# Mutational analysis of a minibinder against a Spirochaeta africana response regulator

Target sequence: MVTAMDKKQYSIMIVEDEPVTAMGLQTRLRILGHSVIGIAATGEEAFQLVRSEKPDLVLLDVSLAGRASGIDVAKRLSIQLPDTRFAFLTAADAADLHREIHDLDPVAVIRKPLIDDLYIEMEDGVLQL

Starting binder sequence: MTKSEKILKQAIKNFKEIIDKYGFSSLEEQKKEFKEMLKSFKSISKEDKDKALEIFKKEYLGE

The target was a response regulator containing a CheY-like receiver domain and an AraC-type DNA-binding domain. The 63-residue binder initially laid helices 1 and 2 and an adjoining loop against a helical stretch of the target that included P19, V20, M23, G24, T27, R28, R30 and I31. Nothing was tested in an assay, and all structures and effects on binding are model predictions. Each variant was compared with the baseline, the best design up to that point. All mutations were in the binder.

## I19M, M37S and S40N

Together, I19M, M37S and S40N were expected to strengthen the complex. In helix 1, M19 kept the contact with target I31 and also reached T27. In helix 2, S37 stayed against target M23 and made a backbone hydrogen bond with Q26.

Whereas S40 had only grazed the target, N40 hydrogen-bonded to target Q26 and the V36 backbone and lay against G38 and I39. An amide can both donate and accept hydrogen bonds, which plausibly suited this site, although no mutation could be credited alone. All three entered the baseline.

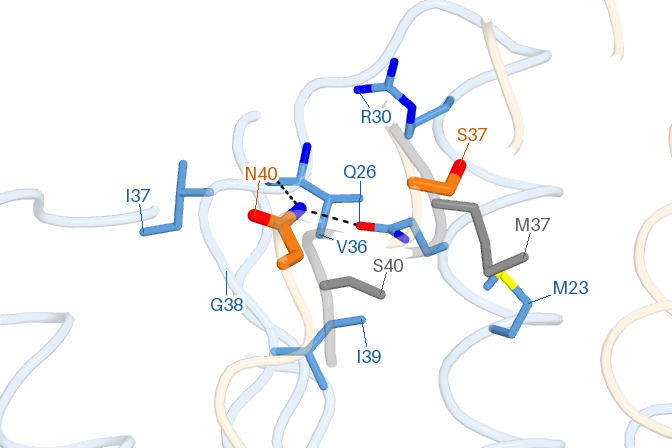
S40N and M37S near target M23, Q26 and V36 to I39, with the old binder laid onto the new pose (old side chains gray, new ones orange, target residues blue). These views use one predicted model apiece and draw its polar contacts as dashes; the text follows the consensus of the predictions, so the two can differ.

## K42I

K42I was predicted to be highly favorable for binding. The lysine, in the loop after helix 2, had merely brushed target L49. The isoleucine packed against target E45 and L49, and the backbones of binder I42 and N40 both hydrogen-bonded to that of target I39. A branched hydrophobic side chain probably seated the loop where it could pair with the target strand. K42I was carried forward.

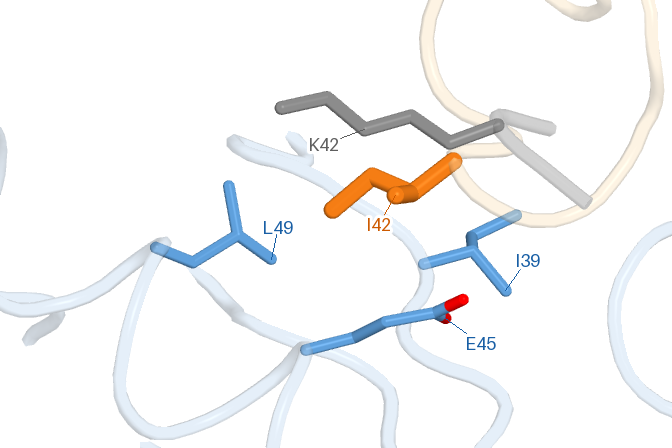
K42I with target I39, E45 and L49.

## F15Y

Should F15Y be adopted, the target would be held far more weakly, according to the model. F15, in helix 1, had rested on target M23 and T27, but the tyrosine variant could not be placed reliably. The added hydroxyl may have lacked room or a polar partner. F15 was retained.

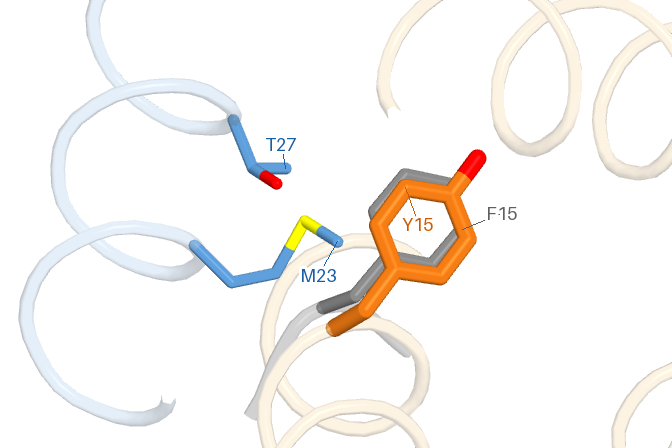
F15Y with target M23 and T27.

## I18T

The computed verdict on I18T was reduced binding. In helix 1, I18 had covered target G24, T27 and R28, whereas threonine touched only T27. Glycine leaves an opening on a helix surface, which the smaller, more polar residue probably covered less well. The baseline kept I18.

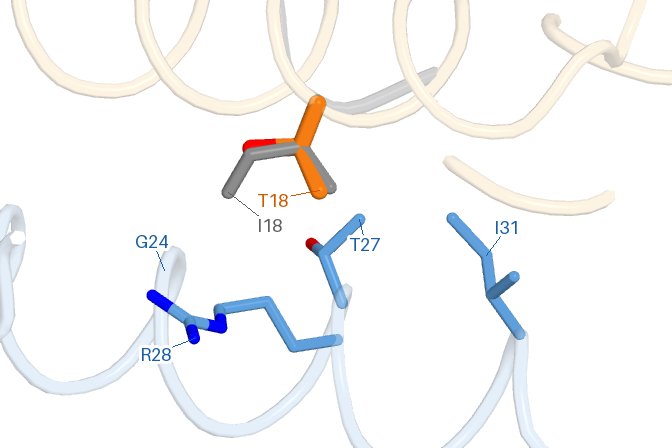
I18T with target G24, T27, R28 and I31.

## I18Y, F41L and I42R

The mutant combining I18Y, F41L and I42R was classified as strongly affinity-reducing in the prediction. Y18 reached target I31 but left G24. In the loop, F41 had packed against target P19, A22, M23 and I39, while L41 made only glancing contact. R42 lost both the backbone bond to target I39 and close packing on E45 and L49. With several sites disturbed, the loss could not be apportioned. The variant was discarded.

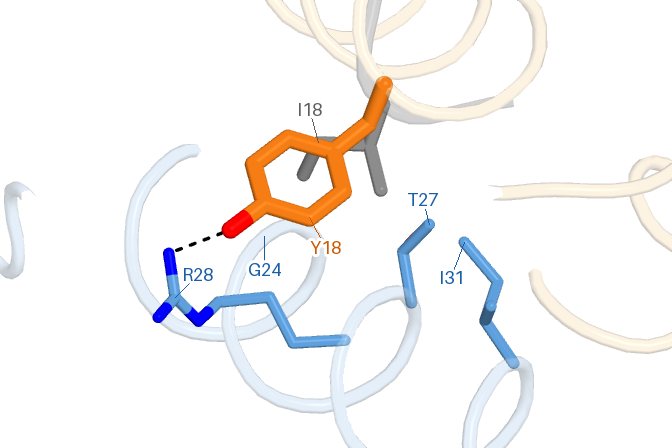
I18Y with target G24, T27, R28 and I31.

## F41Y

F41Y was expected to weaken the complex greatly. Tyrosine still met target P19, M23 and I39 but no longer A22, and binder F15 and S37 lost contact with target M23. A hydroxyl in this nonpolar hollow may have displaced the ring and its neighbors. F41 stayed.

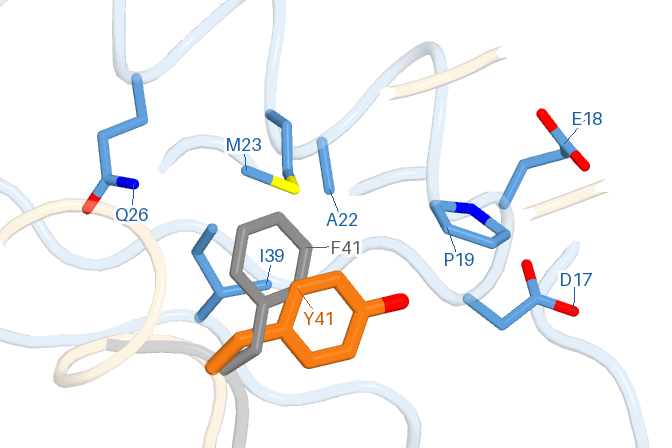
F41Y with target P19, A22, M23 and I39.

## F41V

F41V was predicted to be highly unfavorable for binding. Valine retained target P19 and M23 but did not reach A22 or I39, and binder A11 and N14 lost interactions with target V20. Taken with F41Y, this suggested that the hollow needed a side chain both large and nonpolar. The mutation was not kept.

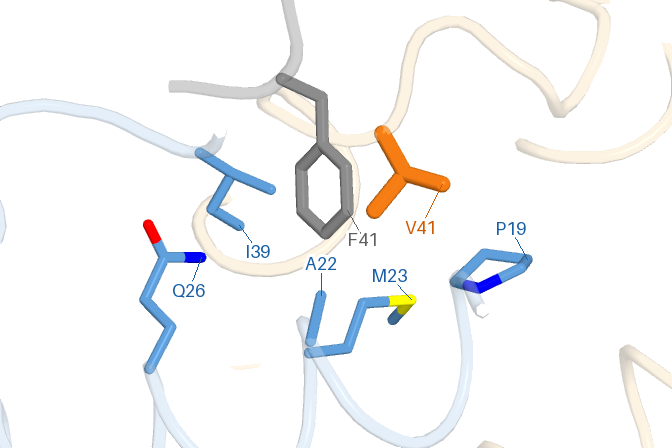
F41V with target P19, A22, M23 and I39.

## I7K, A11R and Y22F

Should I7K, A11R and Y22F be adopted, a far weaker hold on the target would be expected. These helix 1 positions had contacted target P19, V20 and I31, respectively, and the variant had no dependable binding arrangement. Long, charged side chains facing proline and valine were a plausible cause, but the effect of Y22F could not be separated. The baseline was unchanged.

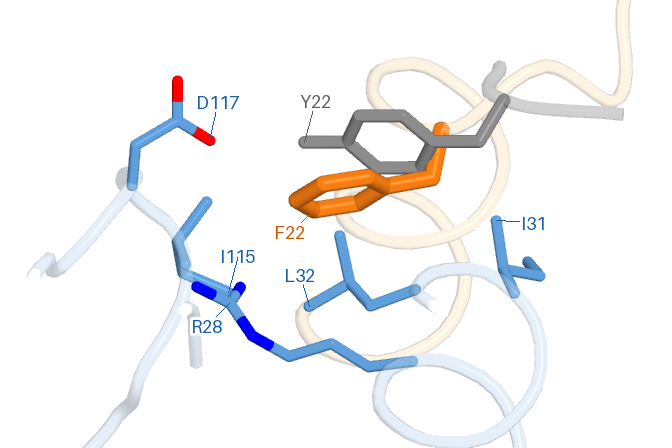
Y22F with target R28, I31, L32 and D117.

## I7L

The modelled verdict on I7L was sharply reduced binding. I7 had packed against target P19, whereas leucine lost that contact and only skimmed V20. Because the two residues are isomers, the branching of the side chain appeared to matter beyond its hydrophobicity. I7 was preserved.

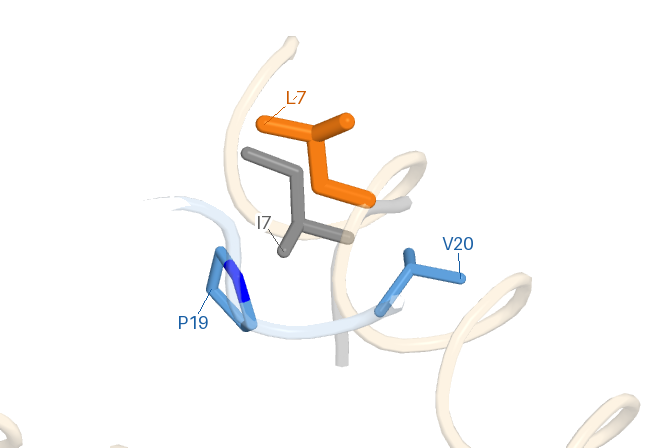
I7L with target P19 and V20.

## I12V

The I12V mutant was classified as affinity-enhancing by the model. Neither residue at this helix 1 position touched the target consistently, so the contacts did not explain the gain. I12V joined the baseline.

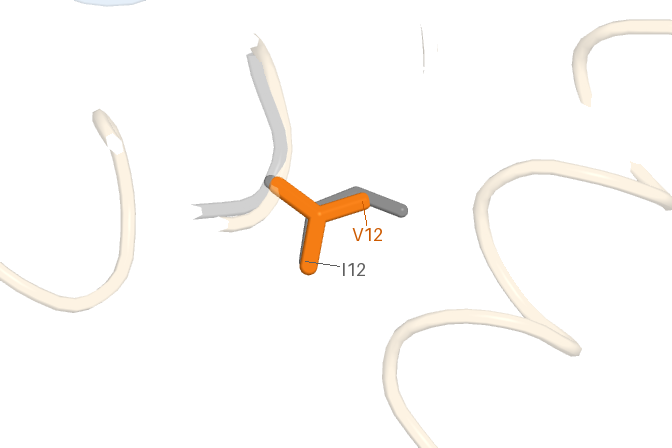
I12V, with no target residue close enough to be drawn.

## F34Y, N40Q and F41W

F34Y, N40Q and F41W together were expected to weaken the complex severely. F34, in helix 2, had leaned on target M23, N40 had bonded to target Q26, V36 and I39, and F41 had filled the adjacent hollow. No trustworthy complex emerged. Every replacement was larger, so crowding was possible, but no single cause was isolated. None was kept.

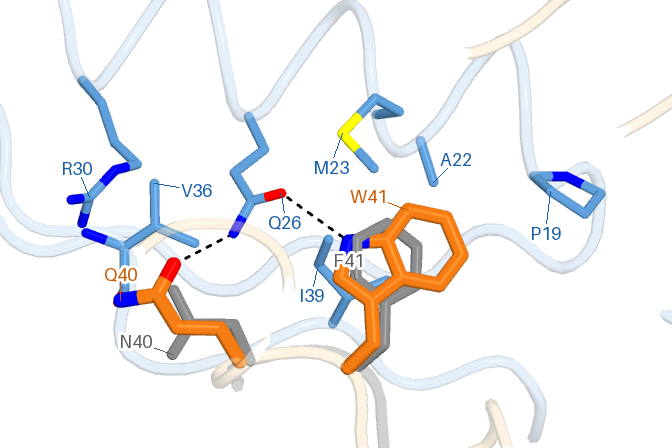
N40Q and F41W with target A22, M23, Q26, V36 and I39.

## F15S

F15S was predicted to be unfavorable for binding. Serine still touched target M23 and replaced packing on T27 with a hydrogen bond, while binder S37 lost target M23 and binder F41 lost target P19. The new bond apparently did not compensate for the missing ring. Since tyrosine had also fared poorly, the position seemed to favor a wholly nonpolar ring, and F15 remained.

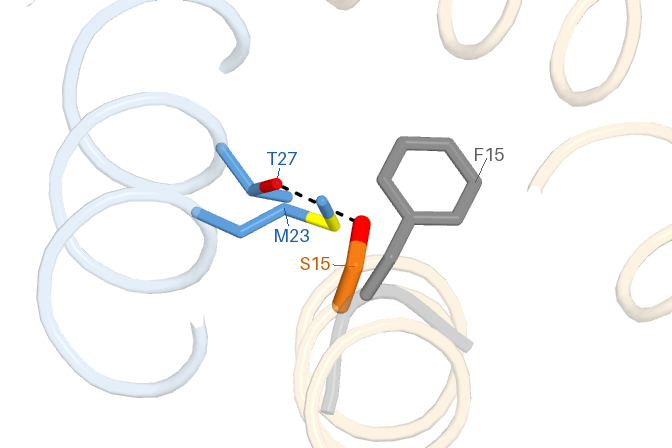
F15S with target M23 and T27.

## N14F, F41S and I42G

Should N14F, F41S and I42G be adopted, the target would be predicted to be held much more weakly. The variant's position on the target was uncertain. Phenylalanine could not reproduce the hydrogen bond from the N14 side chain, in helix 1, to the target V20 backbone. Serine and glycine removed the loop side chains that had covered target A22, I39 and L49. Any of these losses could have contributed, and the variant was set aside.

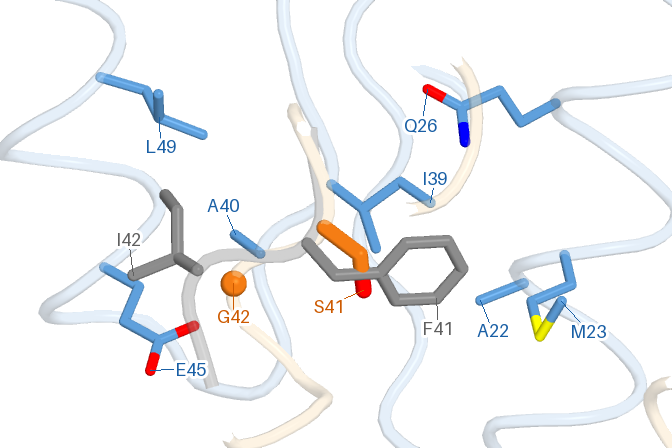
F41S and I42G with target A22, M23, I39, E45 and L49.

## E54D

The computed verdict on E54D was essentially unchanged binding. This helix 3 position made no lasting target contact with either residue, and the charge was conserved. Binder L38 gained contact with target M23 without evident benefit. The baseline kept E54.

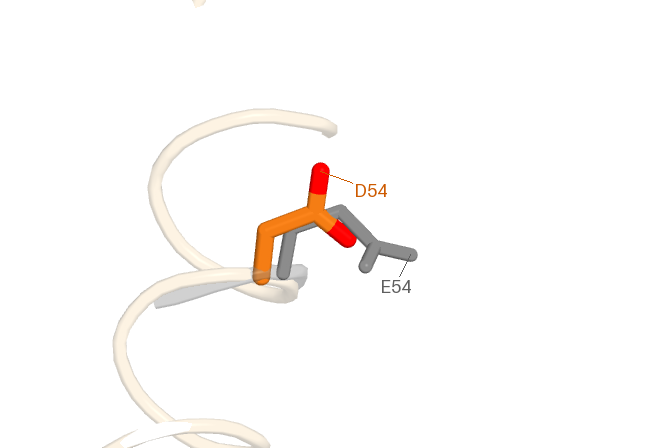
E54D, with no target residue close enough to be drawn.

## F24K

The F24K mutant was classified as roughly affinity-neutral in the prediction. F24, in the loop after helix 1, had touched target I31 in the starting design but no longer did so consistently. Lysine also made no steady contact, which probably explained the tolerance, although binder Q10 lost contact with target V20. F24K was not adopted.

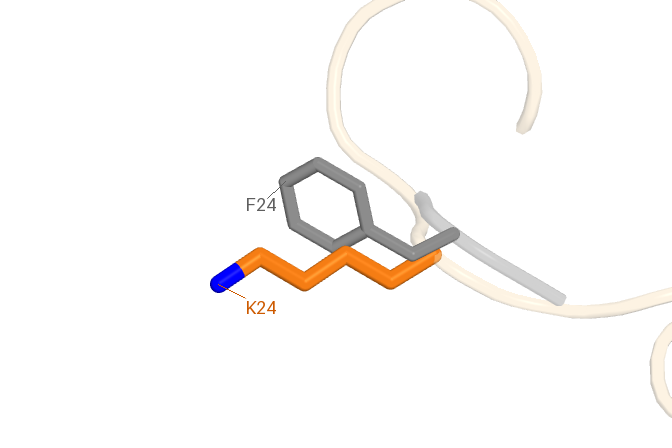
F24K, with no target residue close enough to be drawn.

## E33K, E36Y and F41R

Combined, E33K, E36Y and F41R were expected to weaken the complex greatly. In helix 2, E33 had formed a salt bridge with target R30, which E36 only brushed. The model found no convincing placement. Lysine facing arginine and a charge in the nonpolar F41 site were both plausible liabilities, though neither was tested alone. The baseline stood.

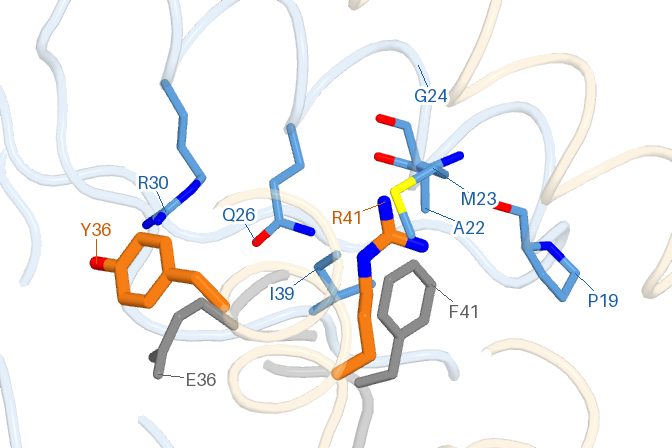
F41R and E36Y near target A22, M23, R30 and I39, with the variant laid onto the earlier design's pose.

## I18M, E33H and F34I

The combination of I18M, E33H and F34I was predicted to be highly unfavorable for binding, and the modelled complex was unreliable. It altered the side chain covering target G24, removed the negative charge paired with target R30, and took away a ring from target M23. Their separate effects were unresolved, and none was retained.

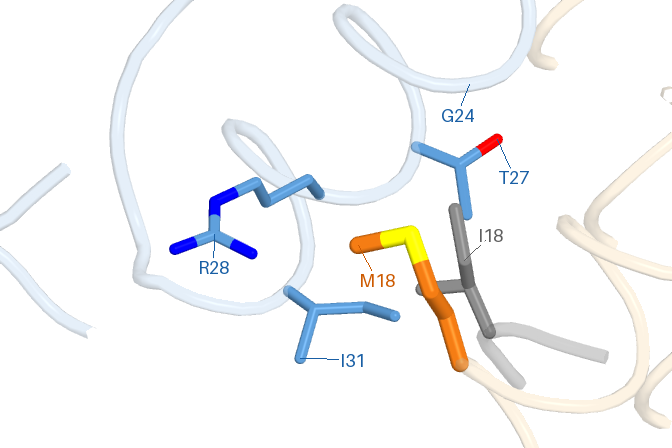
I18M with target G24, T27, R28 and I31.

## Final design and requirements of the target

The best design carried I12V, I19M, M37S, S40N and K42I. It was predicted to bind far better than the starting design, with a confidently modelled interface.

Final binder sequence: MTKSEKILKQAVKNFKEIMDKYGFSSLEEQKKEFKESLKNFISISKEDKDKALEIFKKEYLGE

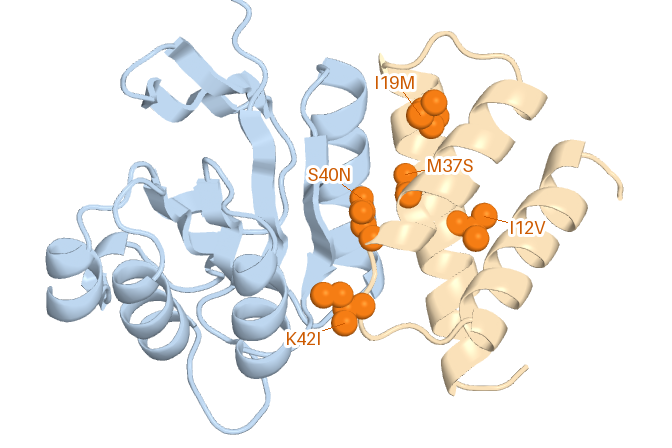
The final complex, with the target pale blue, the binder pale orange and side chains that differ from the start as orange spheres.

The predictions favored closely fitted nonpolar side chains along the target helix. These were binder I7 on target P19, binder F15 on target M23 and T27, and binder I18 over target G24. In the loop, they favored F41 between target P19, A22, M23 and I39, and I42 on target E45 and L49, with its backbone paired to target I39.

Polar contacts accompanied this packing: binder N14 with the target V20 backbone, binder E33 with target R30, binder N40 with target Q26 and V36, and binder S43 with target E45. Their individual contributions were not isolated, nor were those of binder A11, M19, F34 and S37.

The predictions argued against adding a hydroxyl to the ring at binder position 15 or 41, shrinking the side chain at 15, 18 or 41, and exchanging I7 for leucine. Variants that put charge on the nonpolar contacts also fared poorly, though always alongside other mutations. Positions 12, 24 and 54, which lacked steady target contacts, tolerated the substitutions tried.